# Walking VH/VL mutations across a DUF2188 domain-containing protein

The target is a DUF2188 domain-containing protein from Luteimonas, possibly a single domain of it. The binder is an antibody Fv. Here are the two sequences:

Target: MERNLVVIEPAPTGWRVADDLAGSDTFATKAKAILAAYALASERQQRTGRAVAIKMPDGWGGTMVVGAEA

Starting design: VH: EVQLQESGPGLVKPGGSLSLSCAASGFSISGYFMSWVRQTPERGLEWVAYITKDGRTGYAPSTVKGRFTVSRDNAKNTLYLQMNSLTSEDTAVYYCAAVYSTESEVKSYWGQGTLVTVSS VL: DIQMTQSPASLSASVGDRVTITCRASENSYYDVAWYQQKPGKSPKLLVYNANKLMEGVPSRFSGSGSGTDFSLTISSLQPEDFATYYCQHVSEDSHTFGSGTKLEIK

Everything below about structure or binding is computed, and none of it has been measured. Residues are numbered sequentially along each chain. VH and VL residues belong to the binder; all others belong to the target.

The site has three parts. W60, on a loop beside D58 and G59, is the aromatic centre: VH F33, V99, S101 and V106 pack on it, as do VL A34, Y49 and V91. A helix presents K30, A31 and I34 to VL CDR-L1. Strands supply K55 and V65, which meet VH E103, and M64 and V66, which meet VL Y31. "The template" means the best design so far, beginning with the starting design.

## VH F33->L + VH S101->T

In the VH F33->L + S101->T mutant, recognition of the target is predicted to be poorer than in the template, so the template stays. F33 (CDR-H1) packs on W60, and L33 still does. S101 (CDR-H3) hydrogen-bonds to D58, and T101 keeps that bond while also packing on D58. Elsewhere, VH E103 loses its salt bridge with K55. Leucine offers W60 no aromatic ring, which may be part of the cost.

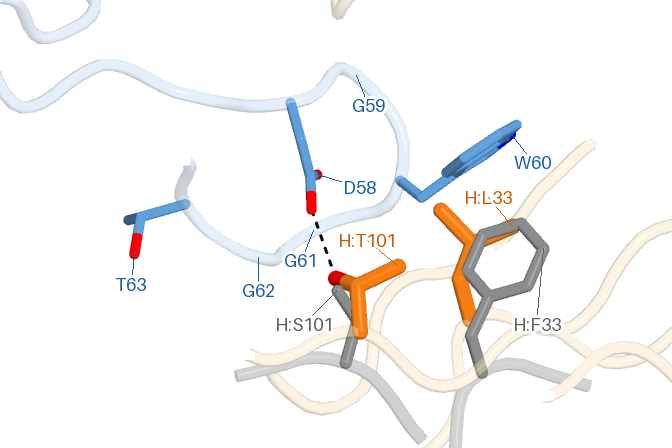
VH F33->L and S101->T near target D58, G59 and W60, with old side chains gray, new ones orange and target residues blue. Each close-up shows one of several predicted models, with close polar atoms joined by dashes; the text goes by what most predictions agree on, which may be fewer bonds.

## VL Y30->I + VL K53->Y

The VL Y30->I + K53->Y mutant's affinity for the target is estimated to be higher than the template's, and it becomes the new template. Y30 (CDR-L1) packs on A31 and I34 of the helix; I30 packs on I34 and L35. K53 (CDR-L2) has no steady contact, whereas Y53 packs on M64. A compact, nonpolar side chain probably suits this greasy stretch of helix, but the two mutations aren't separated.

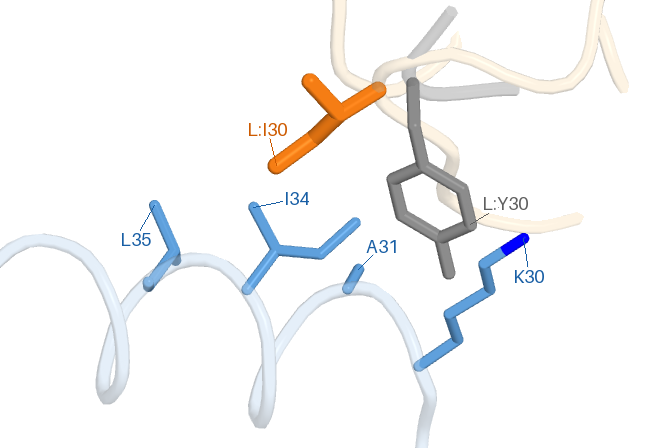
VL Y30->I beside target K30, A31, I34 and L35.

## VL D32->A + VL E93->D

Our model suggests that VL D32->A + E93->D strongly hinders recognition of the target, so the template is kept. D32 (CDR-L1) forms a salt bridge with K30, which alanine can't do. E93 (CDR-L3) also pairs with K30 and packs on W15; the shorter D93 makes only marginal contacts. Losing both acidic partners of K30 is the likely problem, though their shares can't be told apart.

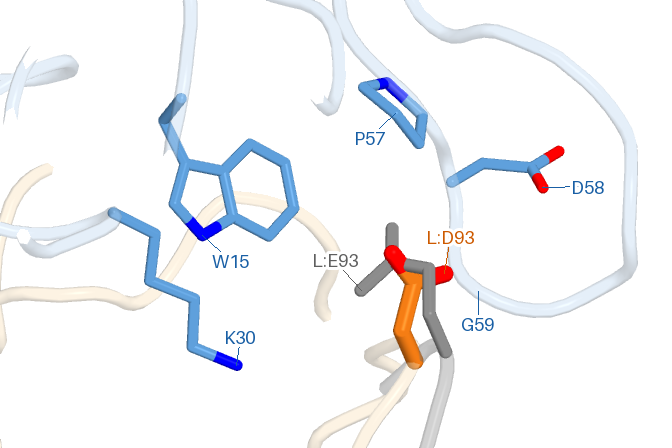
VL E93->D near target W15, K30, P57 and G59.

## VH F33->L + VH E103->Q + VL V91->L + VL S92->Q

Carrying VH F33->L + E103->Q and VL V91->L + S92->Q, the binder is predicted to bind far worse than the template, which carries on unchanged. In the template, F33 packs on W60, E103 (CDR-H3) pairs with K55 and packs on T63 and V65, V91 (CDR-L3) packs on G59 and W60, and S92 just grazes G59. The mutant has no reliable modelled pose, so its new contacts can't be read. Glutamine's lack of charge opposite K55 is one plausible weakness.

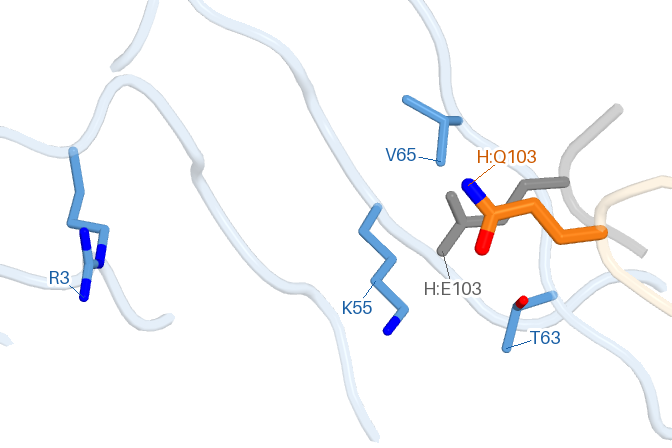
VH E103->Q near target R3, K55, T63 and V65.

## VL I30->F + VL V91->T

In the VL I30->F + V91->T mutant, recognition of the target is predicted to be much poorer than in the template, so neither mutation is kept. F30 holds I34 but loses L35, and T91 holds W60 but loses G59. The neighbouring VL Y31 also gives up I34 and M56. Phenylalanine's bulk may fit the helix less well than isoleucine, although V91->T could be just as responsible.

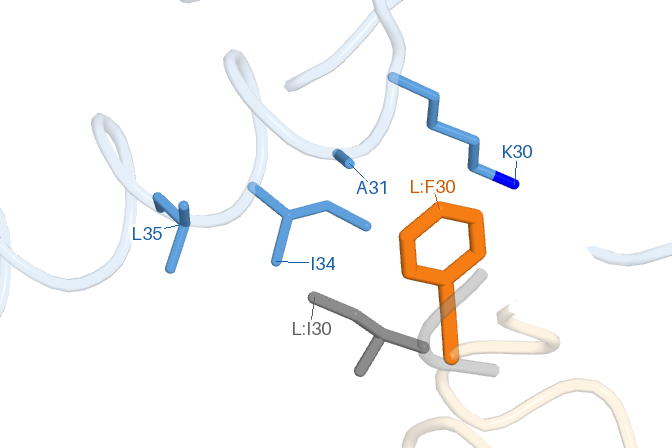
VL I30->F against target K30, A31, I34 and L35.

## VH G31->N + VH F33->T + VL Y31->F + VL D94->G

This four-fold mutant's affinity for the target is estimated to be lower than the template's, and the template stands. VH position 31 (CDR-H1) and VL position 94 (CDR-L3) have no steady contact before or after. T33 swaps packing on W60 for a hydrogen bond to its backbone. VL F31 (CDR-L1) keeps the packing on I34, M56, M64 and V66, and trades a hydrogen bond to Y38 for packing on it. Unmutated VL E93 loses W15 and K30. The missing aromatic ring at VH 33 may contribute.

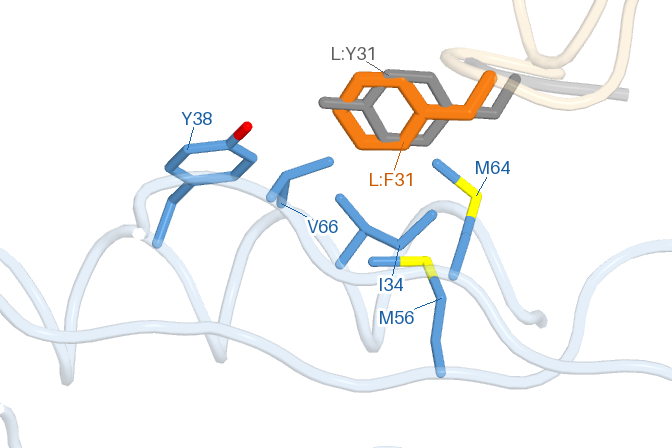
VL Y31->F among target I34, Y38, M56, M64 and V66.

## VH K53->W + VH S101->Y + VH T102->N + VL D32->E

Our model suggests that VH K53->W + S101->Y + T102->N with VL D32->E strongly hinders recognition of the target; the template remains. K53 (CDR-H2) and T102 (CDR-H3) have only marginal contacts to lose, near G61 and T63. S101 bonds to D58 and packs on W60, and D32 pairs with K30. The mutant's pose is too uncertain to interpret. Tyrosine is much larger than serine, so crowding at VH 101 is a reasonable suspicion.

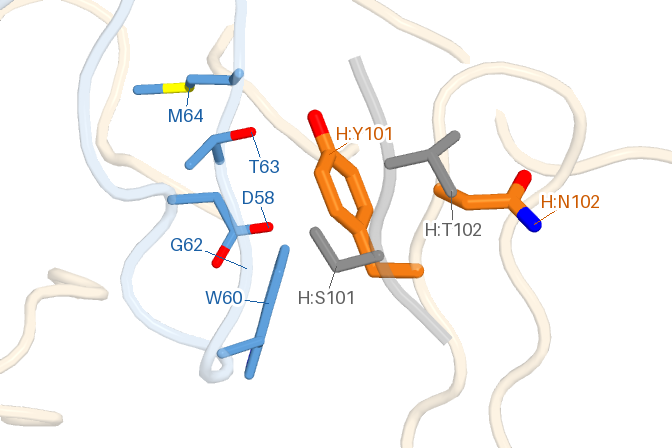
VH S101->Y and T102->N near target D58, W60, T63 and M64.

## VL V91->Q + VL E93->S

Carrying VL V91->Q + E93->S, the binder is predicted to bind far worse than the template, so both mutations are dropped. Q91 still packs on W60 but loses G59. S93 has no steady contact, where E93 reaches W15 and pairs with K30. Small gains by CDR-L1 on A31 and Y38 evidently don't compensate in the model. Serine can't replace glutamate's charge opposite K30, a likely contributor.

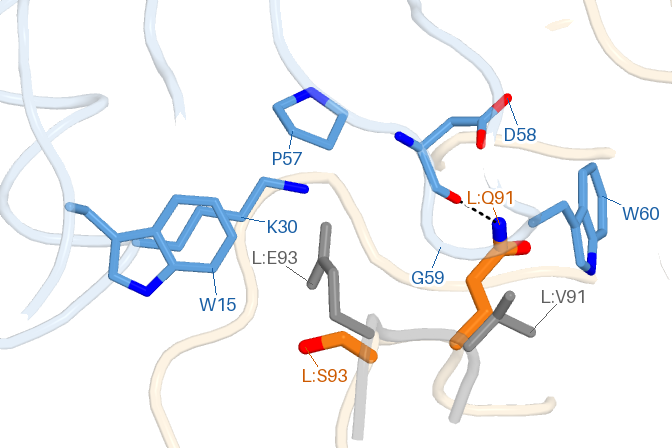
VL V91->Q and E93->S near target W15, K30, G59 and W60.

## VH S101->E + VL Y31->H + VL D32->S + VL V91->W

In the mutant with VH S101->E and VL Y31->H + D32->S + V91->W, recognition of the target is predicted to be much poorer than in the template, which is retained. The mutations touch the D58 bond (S101), the I34/M56/M64/V66 packing (Y31), the K30 salt bridge (D32) and the G59/W60 packing (V91). No dependable pose shows what replaces them. Glutamate near D58 places like charges together, which probably doesn't help.

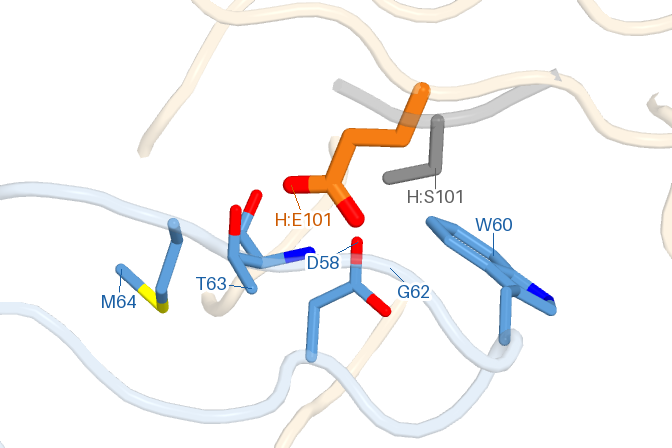
VH S101->E, laid onto the earlier design's pose, near target D58, W60 and T63.

## VL A34->N + VL N50->D + VL V91->L + VL H96->N

This mutant's affinity for the target is estimated to be far lower than the template's, so the template holds. N34 (CDR-L1) packs on W60 more firmly than A34, D50 (CDR-L2) still packs on M64, and L91 still covers G59 and W60. The visible loss is at CDR-L3: H96 hydrogen-bonds to the backbone of G59, and N96 has no steady contact. That lost bond may matter, but it hardly accounts for so large a drop by itself.

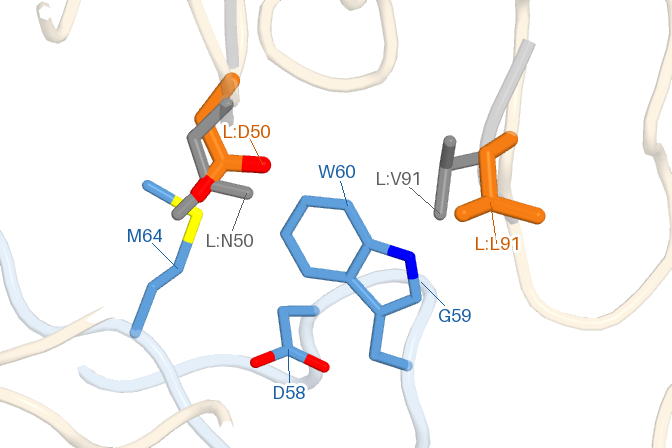
VL V91->L and N50->D near target G59, W60 and M64.

## VH G58->S + VH V106->F + VL Y31->F + VL N52->K

Our model suggests that VH G58->S + V106->F with VL Y31->F + N52->K enhances recognition of the target, and this mutant becomes the new template. VH 58 and VL 52 (both CDR 2) show no steady contact before or after. F106 (CDR-H3) packs on W60 as V106 does, and VL F31 again exchanges its Y38 hydrogen bond for packing. VH S101 stops packing on W60, and VL D32 loses its salt bridge with K30. A larger aromatic surface against W60 may help, but nothing isolates it.

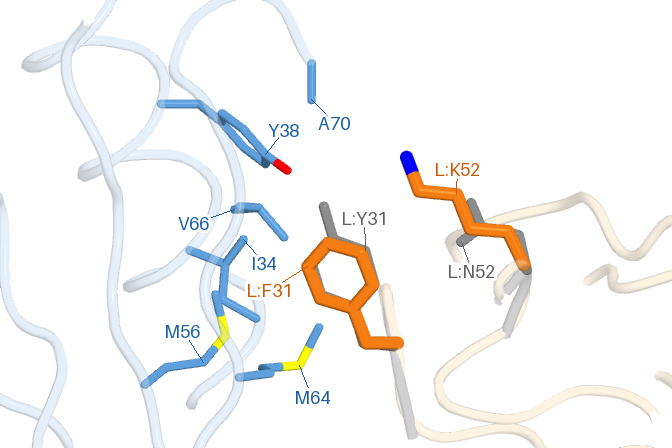
VL Y31->F and N52->K near target Y38, M56, M64 and V66.

## VH F106->V + VL Y49->T + VL N50->D + VL V91->D

Carrying VH F106->V with VL Y49->T + N50->D + V91->D, the binder is predicted to bind far worse than the template, which stays in place. F106, Y49 (framework) and V91 all pack on W60, and N50 packs on M64. The mutant's pose can't be trusted, so the new contacts are unknown. Three W60 partners shrink or turn polar at once, a likely strain on that centre.

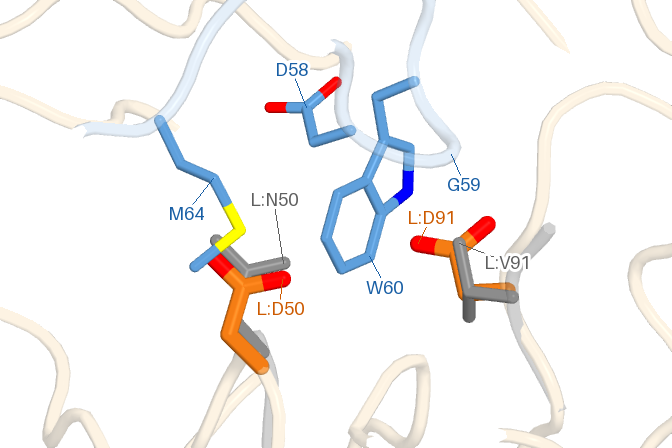
VL N50->D and V91->D, laid onto the earlier design's pose, near target G59, W60 and M64.

## VH F33->L + VL F31->V

In the VH F33->L + VL F31->V mutant, recognition of the target is predicted to be much poorer than in the template, so the template is unchanged. L33 still packs on W60. V31 keeps only M64, where F31 covers I34, Y38, M56, M64 and V66. VL D32 regains its salt bridge with K30, without rescuing the prediction. Valine is probably too small to fill this pocket.

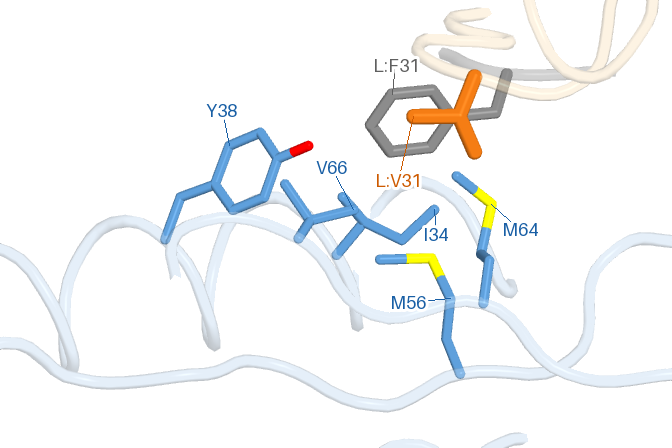
VL F31->V among target I34, Y38, M56, M64 and V66.

## VH F33->L + VL F31->L + VL D32->S + VL Y49->M

This mutant's affinity for the target is estimated to be far lower than the template's, and none of its mutations is carried forward. L33 keeps W60, but L31, S32 and M49 have no steady contact. That removes the F31 packing, a marginal touch on K30 and the Y49 packing on W60. New contacts from VL E93 to G59 don't offset this. Losing two aromatic side chains from VL is the likeliest burden.

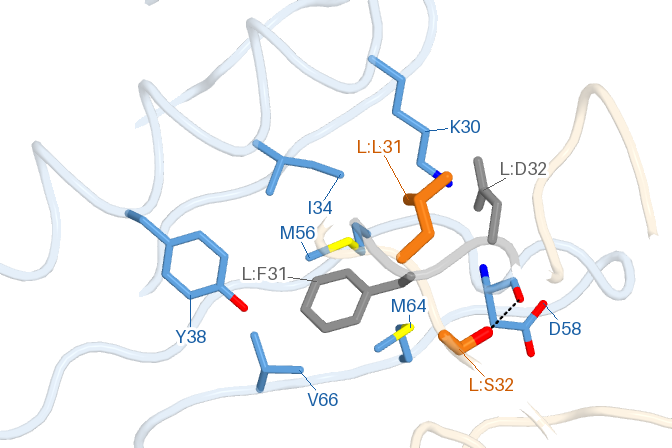
VL F31->L and D32->S near target K30, I34, Y38, M56 and M64.

## VL S29->F + VL V91->M

Our model suggests that VL S29->F + V91->M strongly hinders recognition of the target, leaving the template as it was. F29 (CDR-L1) now packs on I34 and L35, while I30 loses A31 and L35. M91 keeps W60 but loses G59. D32 regains K30, again without rescue. The bulky F29 may be competing with I30 for the same helix surface.

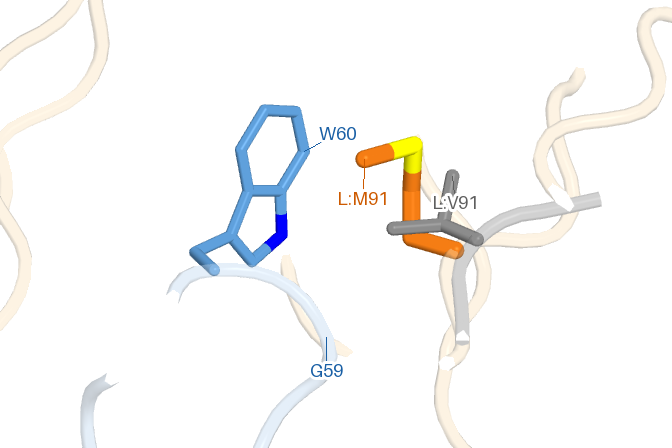
VL V91->M near target G59 and W60.

## The overall best

The best design is the mutant that introduced VH G58->S + V106->F and VL Y31->F + N52->K, on top of the earlier VL Y30->I + K53->Y. It is predicted to bind far better than the starting design, with moderate confidence in its modelled interface.

Final design: VH: EVQLQESGPGLVKPGGSLSLSCAASGFSISGYFMSWVRQTPERGLEWVAYITKDGRTSYAPSTVKGRFTVSRDNAKNTLYLQMNSLTSEDTAVYYCAAVYSTESEFKSYWGQGTLVTVSS VL: DIQMTQSPASLSASVGDRVTITCRASENSIFDVAWYQQKPGKSPKLLVYNAKYLMEGVPSRFSGSGSGTDFSLTISSLQPEDFATYYCQHVSEDSHTFGSGTKLEIK

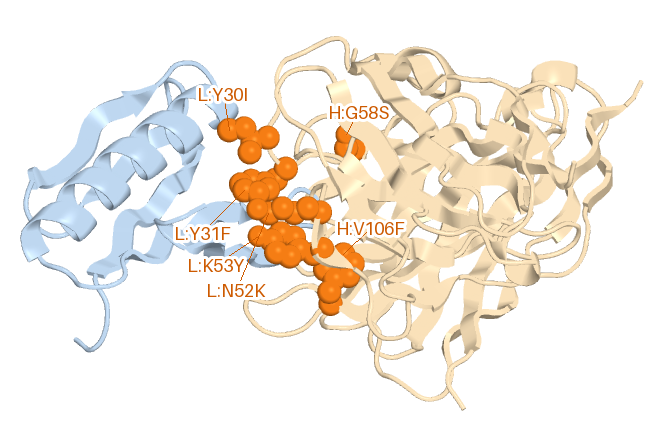
The whole final complex, target pale blue and binder pale orange, with side chains that differ from the start as orange spheres.

## What this target wants from a binder

The predictions favor an aromatic and nonpolar surround for W60. VH F33 looks worth keeping: leucine and threonine there appear only in weaker mutants, always in company. Phenylalanine at VH 106 and tyrosine at VL 49 fit the same picture. VL V91 tolerates little in these predictions: every replacement, whether larger, polar or acidic, falls in a far weaker mutant, though never alone.

Against the helix and strands, VL 30 favors isoleucine over tyrosine or phenylalanine, and VL 31 favors a large aromatic. Phenylalanine at VL 31 appears in both a weaker and a stronger mutant, so its own effect is unsettled; valine and leucine lose most or all of its contacts.

Polar positions need matched partners. The predictions favor acids at VH 103 for K55 and VL 93 for K30, a small hydroxyl side chain at VH 101 by D58, with serine ahead of threonine, and histidine at VL 96 for the G59 backbone. VL D32 is less clear: its replacements all sit in far weaker mutants, yet the best design lacks its steady salt bridge. Avoid trimming the W60 cluster, adding an acid near D58, or removing the charges that face the lysines.